# Designing a minibinder against bacterial cytidine deaminase

A tyrosine on the N-terminal helix of a bacterial cytidine deaminase is the bulkiest residue at this binding site. Around it lie leucines, charged side chains and a nearby strand, all facing a helical minibinder of 78 residues.

Target sequence: MILTKSILSAYEKGLAAQENSYAPYSNFKVGAALKVQGSDEIFVGCNVENASYGATICAERNAIWSSVAKLGKQKLDFLIVITNTEEPSVPCALCLQVLSEFDEGDLPIYLANHEGIKYMIYLCELLPRPFTSFPKNNEVVIE

Starting binder: SPNLYVLLVRVDEAESEAEMDGYARQLVAGFNNASAQKRAEMVRVFKDYFPSDAFDGFADMSDEEQIELLKDEVRRSR

Backbone model:
């Protein structure tokens, strides 16, 4: 794992976003920092819980949606996920599926806490076969 | 204890020599007060952050040498 200036700058911004996390139900605070290709801008997010957990928005989706709102759809460069846990957590399956809309599986995901960046793992290692499209000519293979 | 990753970014992003010196001193103090494992980790981080072999032997330098090396690497990278 190689930690460049861009990655560590994003880590600091993701930590700052994590401070704004709204997690009264779980106390699980998450920050995210996303770099898209072709821009130096870092898009951040934090989790925003809802009493109805189905309405909860993860930090990763918050960051991605912010990037789309500003720049439109872009290829992703890297993602940092920061959790307030001794062992950093991987993104949930919903967030992995959302990331897969913007990346073909080679997205490096850095997993971090307040001690630093602990691991790097590629999106395809966490979700190797995402649902990415519907068959264009309604071809369905059964068996 | 201080976040050494954040302090590194602050040294690099400092807008004045006084600000850079202040953050560099905090980083070096935190580094030298950390465990041997954390110090080894941070040397690897420094070498990646400033692609340079200048950090070989960093842990054995005096505080003043460590501070000046960090500041010199920031200046070189600008």
């Amino acid at each position: 794992m190689i930690l460049t200036k861009s990655i560590l700058s994003a880590y600091e911004k993701g930590l700052a976003a994590q401070e704004n996390s709204y997690a009264p139900y779980s106390n699980f605070k998450v920050g995210a920092a996303l770099k898209v290709q072709g821009s130096d801008e870092i898009f951040v997010g934090c989790n925003v819980e809802n009493a109805s957990y189905g309405a909860t928005i993860c930090a990763e989706r918050n960051a991605i949606w912010s990037s789309v709102a500003k720049l439109g759809k872009q290829k992703l460069d890297f993602l940092i996920v920061i959790t307030n846990t001794e062992e950093p957590s991987v993104p949930c399956a919903l967030c992995l599926q959302v990331l897969s809309e913007f990346d073909e599986g080679d997205l490096p995901i850095y997993l971090a806490n307040h001690e630093g960046i602990k691991y790097m793992i590629y999106l395809c290692e966490l979700l190797p076969r995402p649902f990415t499209s519907f068959p264009k000519n309604n071809e369905v293979v059964i068996e | 204890s201080p976040n050494l990753y954040v302090l590194l970014v602050r040294v690099d992003e400092a807008e004045s020599e006084a600000e850079m010196d202040g953050y560099a001193r905090q980083l070096v103090a935190g580094f030298n007060n950390a465990s041997a494992q954390k110090r080894a980790e941070m040397v690897r981080v420094f070498k990646d952050y400033f692609p340079s072999d200048a950090f070989d032997g960093f842990a054995d330098m005096s505080d003043e040498e460590q501070i000046e090396l960090l500041k010199d690497e920031v200046r070189r990278s600008r």

All structures and outcomes here are model predictions, and experiments could show otherwise. Each trial applies changes to the reference, meaning the best design so far.

## Trial 1: Y5D and R10L

On the binder's first helix, Tyr5 packs against target Leu3, Leu8, Tyr11, Gly116 and Ile117, while Arg10 forms a salt bridge with target Glu12. Y5D with R10L likely makes the binder much looser than the reference.

No reliable pose emerges. Placing a carboxylate in a largely nonpolar patch and removing a charge pair could both contribute.

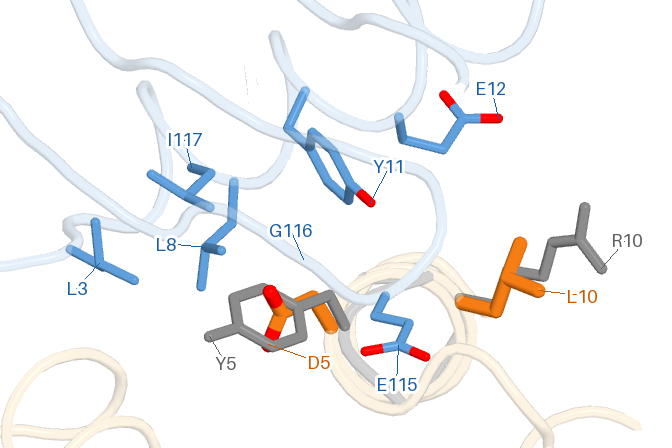
Y5D and R10L near target Leu8, Tyr11, Glu12 and Ile117, with old side chains gray, new ones orange and target residues blue. Dashes in these pictures mark polar contacts in a single prediction; the text follows the consensus of the predictions, so the two can differ.

## Trial 2: V9P and D12A

Further along that helix, binder Val9 rests on target Leu8, Ser9 and Glu12, and binder Asp12 pairs with target Lys5. With V9P and D12A, predicted affinity is far lower.

The pose shifts, and neither new residue keeps a steady contact. Proline lacks the backbone NH that a helix needs for hydrogen bonding, and alanine cannot form the salt bridge, so either could be responsible.

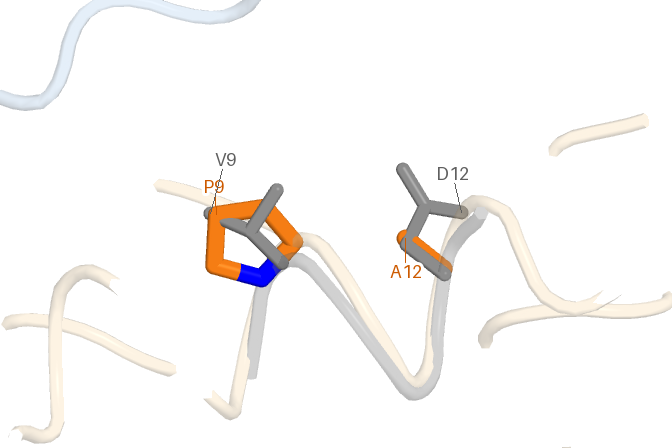
V9P and D12A, with the old binder laid onto the new pose and no target residue close enough to draw.

## Trial 3: Y5I and D48K

Binder Tyr5 spans the target's helix and strand. Asp48, on the binder's third helix, packs against target Ile2 and Leu3 and hydrogen-bonds to the Leu3 backbone. Y5I with D48K probably gives a much worse binder.

Ile5 reaches only target Leu8 and Tyr11, while Lys48 merely grazes target Leu3. A new salt bridge from binder Glu13 to target Lys13 apparently cannot make up for the lost packing and hydrogen bond.

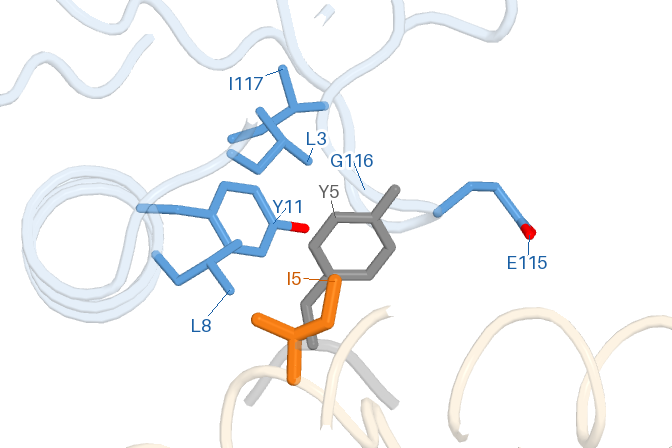
Y5I beside target Leu3, Leu8, Tyr11, Gly116 and Ile117.

## Trial 4: G22E and D48N

Gly22, on the binder's second helix, has no steady target contact, whereas binder Asp48 holds the target's N-terminal loop. The G22E, D48N variant is predicted to bind worse.

Glu22 also stays clear of the target. Asn48 only brushes target Met1 and Ile2, and binder Phe50 loses its packing on target Lys5. Asparagine is close to aspartate in size, so the carboxylate may matter, although an indirect effect of G22E is possible.

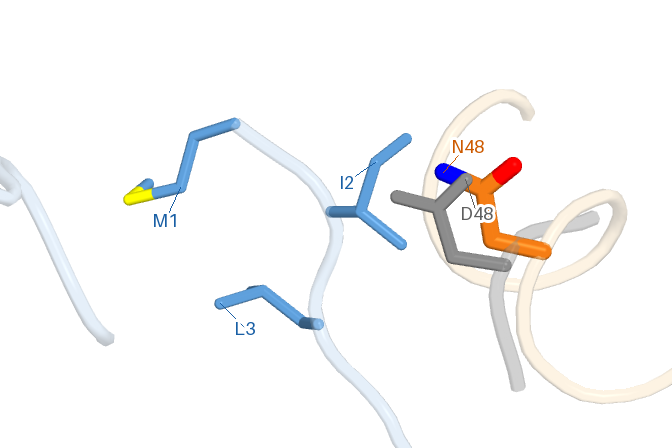
D48N beside target Met1, Ile2 and Leu3.

## Trial 5: Y49V and S77P

Tyr49, on the binder's third helix, packs against target Lys5 and Leu8. Ser77, in the binder's tail, hydrogen-bonds to the same lysine. In the model, the Y49V, S77P variant performs better against the target, and it becomes the reference.

Val49 keeps both packing partners, Pro77 makes no steady contact, and binder Asp12 now packs on target Lys5 as well as pairing with it. A smaller residue at 49 may let the lysine settle against the binder, but neither change is tested alone.

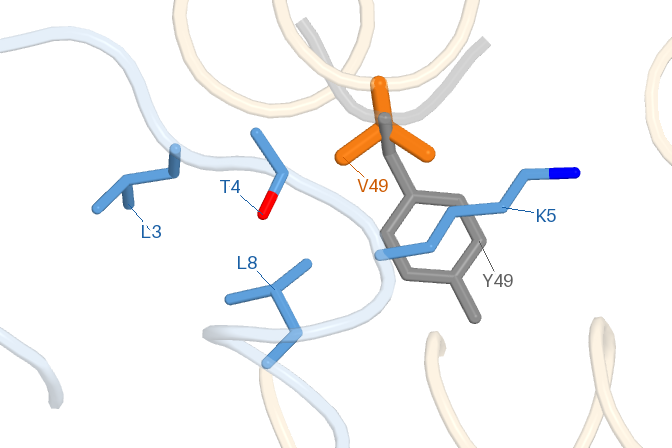
Y49V beside target Leu3, Thr4, Lys5 and Leu8.

## Trial 6: L8T and D12S

The binder's own Leu8, on its first helix, packs against target Leu8, and binder Asp12 packs and pairs with target Lys5. L8T with D12S likely loosens binding greatly.

Thr8 and Ser12 keep the packing contacts, but the salt bridge disappears. That loss is a plausible cause, as is threonine's smaller nonpolar surface and weaker preference for helices.

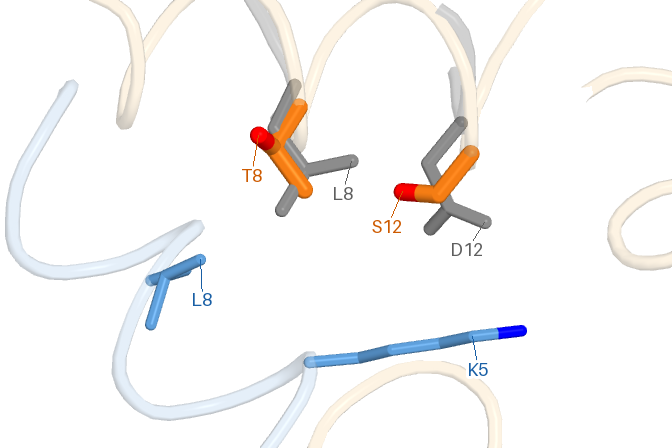
D12S and L8T beside target Lys5 and Leu8.

## Trial 7: V6A and V49P

Binder Val6, on the first helix, lies against target Glu12, and binder Val49 against target Lys5 and Leu8. For V6A with V49P, computed affinity is far below that of the reference.

The binder adopts another pose, with Ala6 on target Pro108 and Pro49 on target Ile2 and Thr4. Proline may distort the end of the third helix, while alanine offers less surface to hold the original arrangement.

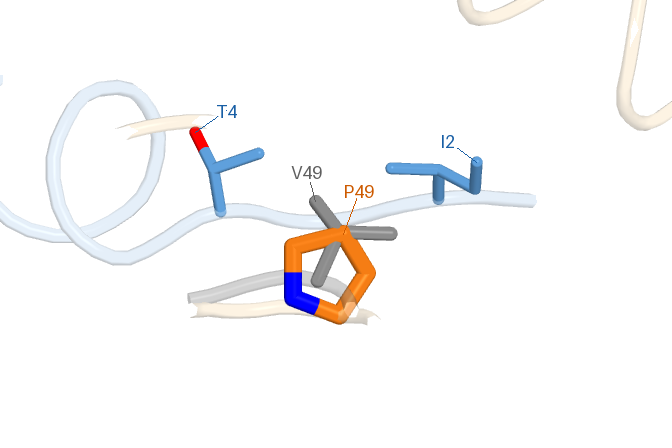
V49P near target Ile2 and Thr4, with the old binder laid onto the new pose.

## Trial 8: R10K and V45P

Binder Arg10 pairs with target Glu12, and Val45, on the binder's third helix, lightly touches target Leu3 and Leu8. R10K with V45P probably yields a far poorer binder.

The model cannot place it with confidence. R10K preserves the charge, which makes a proline within the helix the likelier culprit, though lysine may also cost something.

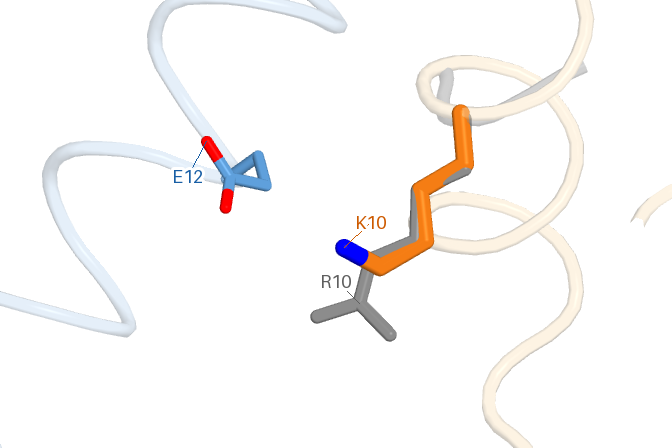
R10K beside target Glu12.

## Trial 9: E41V and V49Q

On the binder's third helix, Glu41 skims target Glu115, Ile117 and Lys118, while Val49 packs on target Lys5 and Leu8. The E41V, V49Q variant is expected to bind much worse.

No dependable pose is found. Glutamine's polar amide may suit the target leucine poorly, and valine removes a negative charge near target Lys118, but there are no new contacts to test either idea.

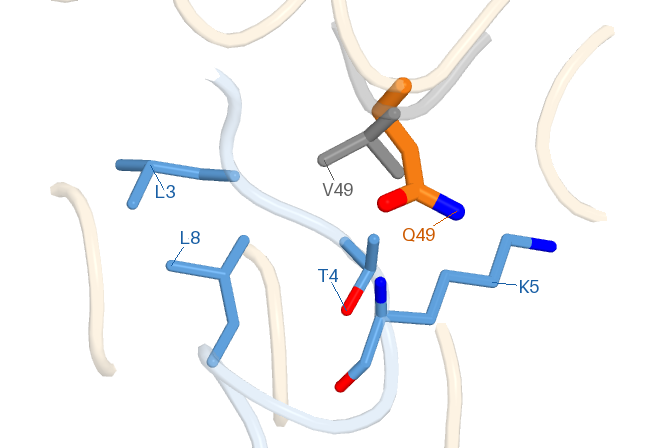
V49Q near target Leu3, Thr4, Lys5 and Leu8, with the variant laid onto the earlier design's pose.

## Trial 10: L8V and E13N

Binder Leu8 meets target Leu8. Glu13, on the same binder helix, hydrogen-bonds to target Ser9 while sitting near the like charge of target Glu12. The L8V, E13N variant performs far worse than the reference in the prediction.

Val8 retains its contact, but Asn13 has no steady partner. Losing the hydrogen bond may outweigh any relief from repulsion, and both new residues favor helices less than those they replace.

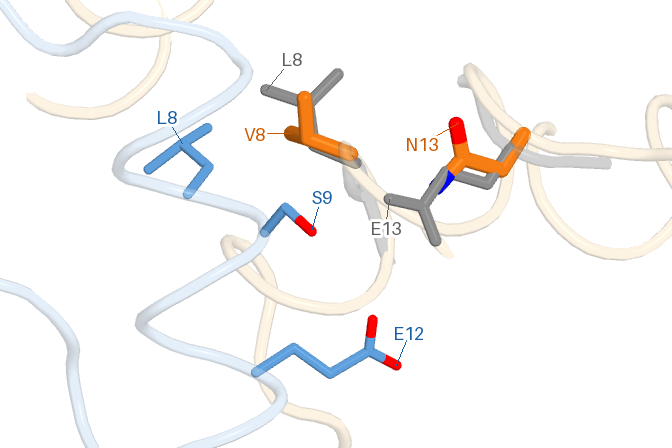
L8V and E13N beside target Leu8, Ser9 and Glu12.

## Trial 11: N3F and V45W

Asn3, in the binder's opening loop, hydrogen-bonds to target Tyr11 and the backbone of target His114. Binder Val45 just reaches target Leu3 and Leu8. N3F with V45W likely makes the binder far looser.

Its position on the target becomes uncertain. Phenylalanine's side chain cannot supply those hydrogen bonds, and tryptophan may be too large for the space at 45.

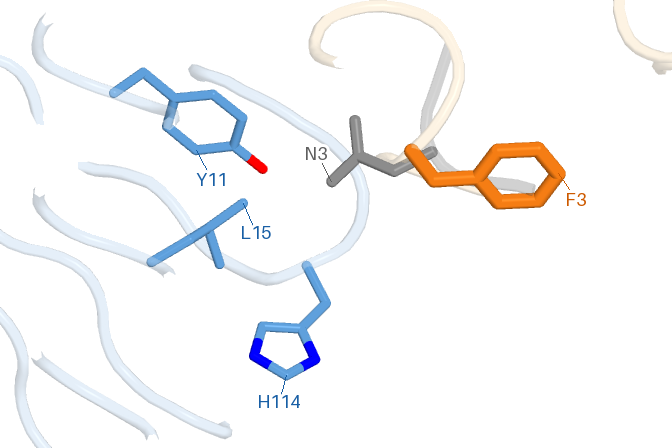
N3F near target Tyr11, Leu15 and His114, with the variant laid onto the earlier design's pose.

## Trial 12: K38N and R78M

Lys38, on the binder's third helix, forms a salt bridge and a backbone hydrogen bond with target Glu115, close to target Lys118. The binder's terminal Arg78 lies near target Lys5. With K38N and R78M, predicted affinity falls sharply.

There is no convincing pose, even though both changes remove like-charge neighbors. Asparagine, short and neutral, probably cannot replace the lysine's hold on target Glu115, but its effect is not isolated.

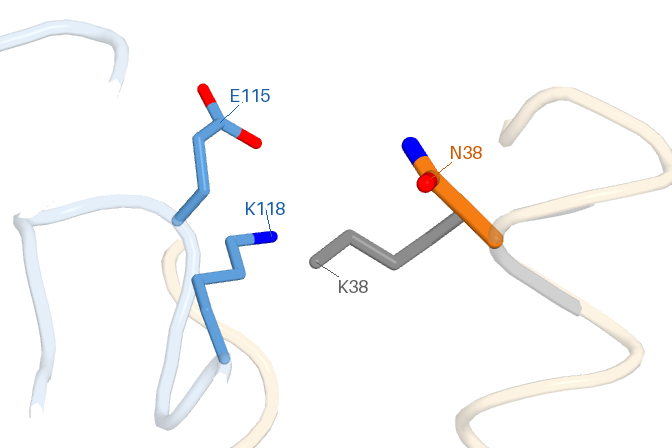
K38N near target Glu115 and Lys118, with the variant laid onto the earlier design's pose.

## Trial 13: Y5I and R10K

In the reference, binder Tyr5 covers target Leu8, Tyr11, Gly116 and Ile117, and binder Arg10 pairs with target Glu12. Y5I with R10K is probably a change for the worse.

Ile5 again misses the target's strand, and Lys10 barely reaches the glutamate. Binder Val45 gains packing on target Leu8, but binder Phe50 leaves target Lys5. Both changes also appear in trials 3 and 8, where the larger losses suggest that D48K and V45P carry costs of their own.

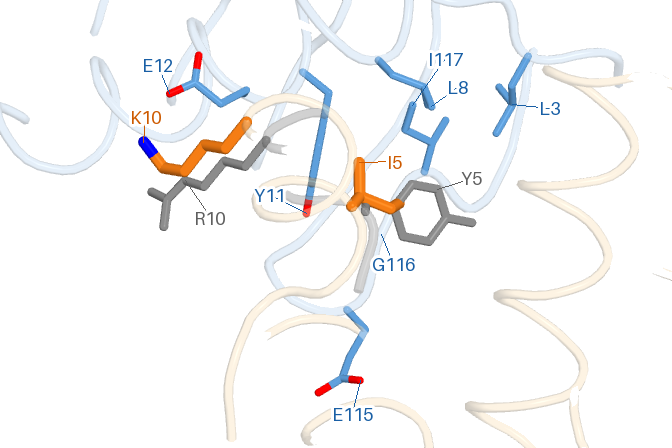
Y5I and R10K beside target Leu8, Tyr11, Glu12, Gly116 and Ile117.

## Trial 14: V49I and R78E

Binder Val49 packs on target Lys5 and Leu8, and binder Arg78 puts a positive charge near that lysine. The V49I, R78E variant is predicted to bind better, and it becomes the reference.

Ile49, one carbon larger, adds target Thr4 to its contacts, and binder Val45 now packs on target Leu8. Glu78 has no steady partner but removes the like-charge pairing. Fuller packing and reduced repulsion could both help.

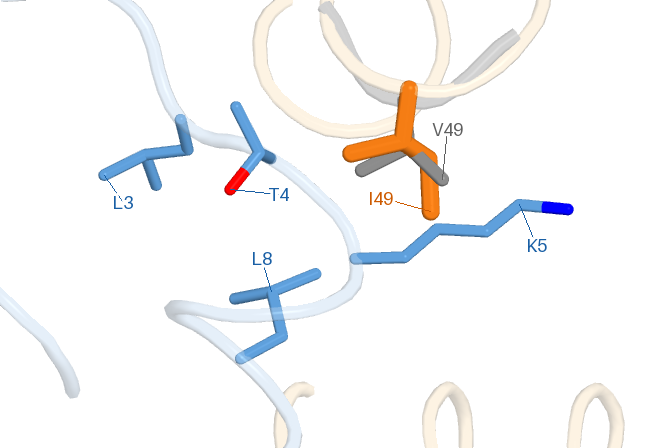
V49I beside target Leu3, Thr4, Lys5 and Leu8.

## Trial 15: N3E and F50L

Binder Asn3 hydrogen-bonds to target Tyr11 and His114, while Phe50, just past the binder's third helix, packs on target Lys5. Against the target, the N3E, F50L variant fares much worse in the model.

No pose is well supported. Glutamate cannot donate hydrogen bonds as an amide does, and it brings negative charge toward target Glu115. Leucine may also give the target lysine less to rest on.

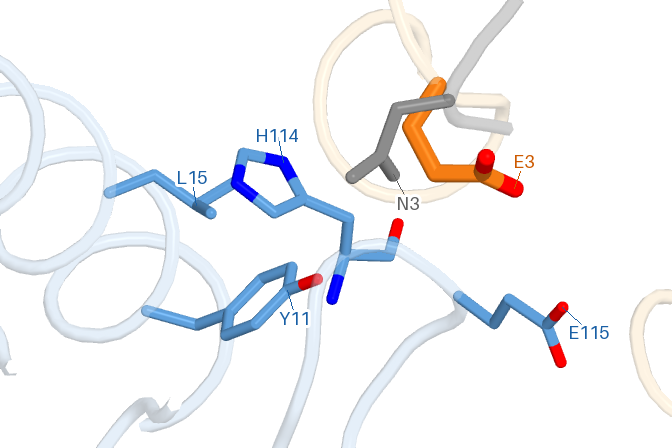
N3E near target Tyr11, Leu15, His114 and Glu115.

## Trial 16: E13R and V45A

Binder Glu13 hydrogen-bonds to target Ser9 near target Glu12, and binder Val45 packs on target Leu3 and Leu8. E13R with V45A likely gives a much looser binder.

Arg13 keeps the hydrogen bond and gains a salt bridge to target Glu12, but approaches the like charge of target Lys13. Ala45 scarcely touches target Leu3, binder Tyr5 loses target Ile117, and binder Phe50 loses target Lys5. Weaker packing may outweigh the new charge pair.

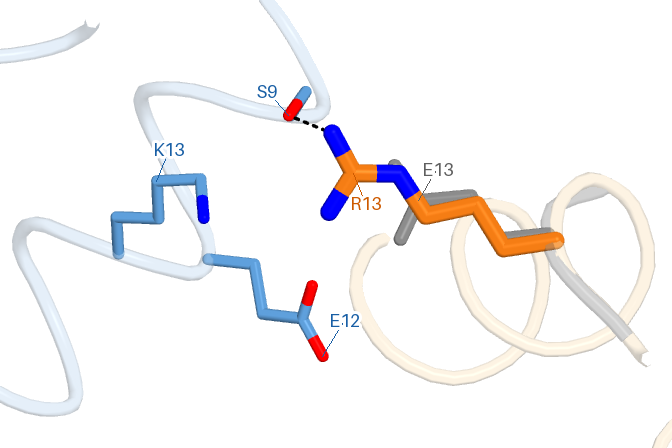
E13R beside target Ser9, Glu12 and Lys13.

## Trial 17: L8I and E13M

Binder Leu8 now only grazes target Leu8, and binder Glu13 hydrogen-bonds to target Ser9. Modelled affinity for L8I with E13M is far lower.

Ile8 makes the same slight contact, and Met13 makes no steady one. Binder Val9 loses target Glu12, and binder Val45 loses target Leu8. The missing hydrogen bond, or isoleucine's branching next to the backbone, may shift how the helices sit.

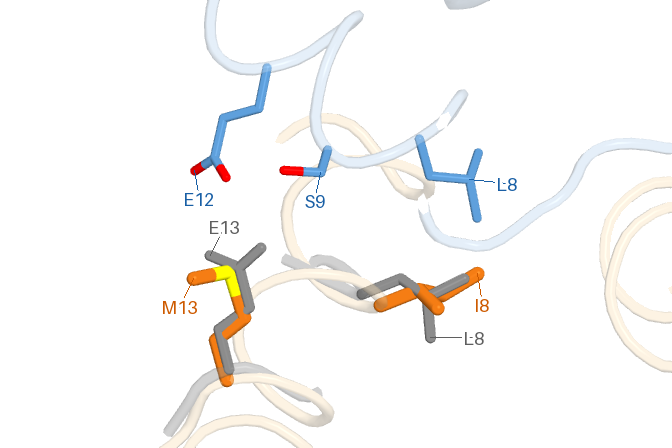
E13M and L8I beside target Leu8, Ser9 and Glu12.

## Trial 18: V9M and I49V

Binder Val9 packs on target Leu8, Ser9 and Glu12, and binder Ile49 on target Thr4, Lys5 and Leu8. V9M with I49V probably makes a far worse binder.

Met9 loses target Glu12, and Val49 loses target Thr4. Binder Glu13 gives up its hydrogen bond, and binder Val45 no longer packs on either target leucine. Since an earlier reference tolerates Val49, the longer methionine may be the main problem, although the two changes are not separated.

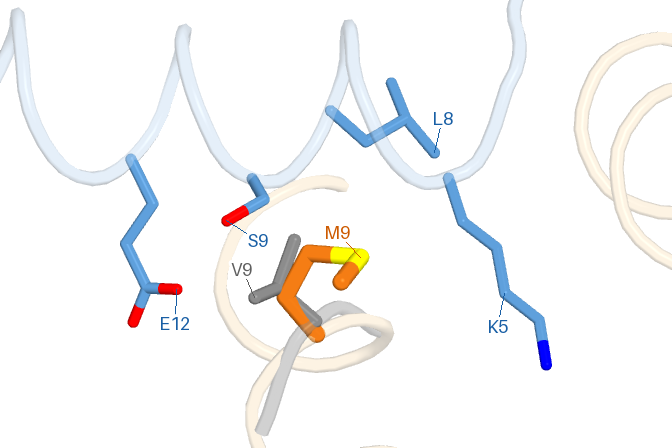
V9M beside target Lys5, Leu8, Ser9 and Glu12.

## The final design

The best design overall comes from trial 14 and differs from the start by Y49I, S77P and R78E. It is predicted to bind better than the starting binder, with a confidently modelled interface.

Final binder: SPNLYVLLVRVDEAESEAEMDGYARQLVAGFNNASAQKRAEMVRVFKDIFPSDAFDGFADMSDEEQIELLKDEVRRPE

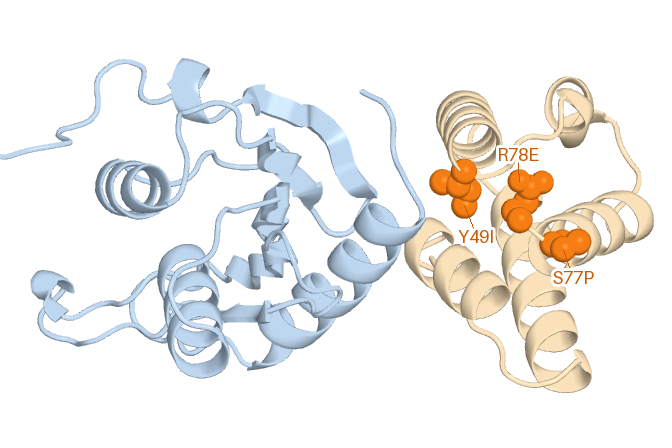
The final complex, with the target pale blue, the binder pale orange and side chains that differ from the start as orange spheres.

## What this target wants

The predictions favor a nonpolar center around target Leu8. Binder position 5 suits a tyrosine that reaches from target Tyr11 to Gly116 and Ile117. Compact valines suit positions 9 and 45, and a branched aliphatic residue suits 49, with isoleucine in the best design. Binder Val6, Leu8 and Phe50 are worth retaining around this center.

They also favor a rim of specific polar contacts. Binder Asn3 bonds to target Tyr11 and His114, and binder Asp48 to the backbone of target Leu3. Binder Arg10, Asp12 and Lys38 pair with target Glu12, Lys5 and Glu115, respectively, and binder Glu13 bonds to target Ser9. The binder's tail can do without its hydrogen bond to target Lys5, and may be better without a positive charge there.

The predictions disfavor proline in the contacting helices, polar or charged residues in the center, large size changes at 45, and giving up packing for a new salt bridge. Even conservative changes such as R10K and D48N lose contacts. Because every trial combines two changes, each single-position preference remains an inference.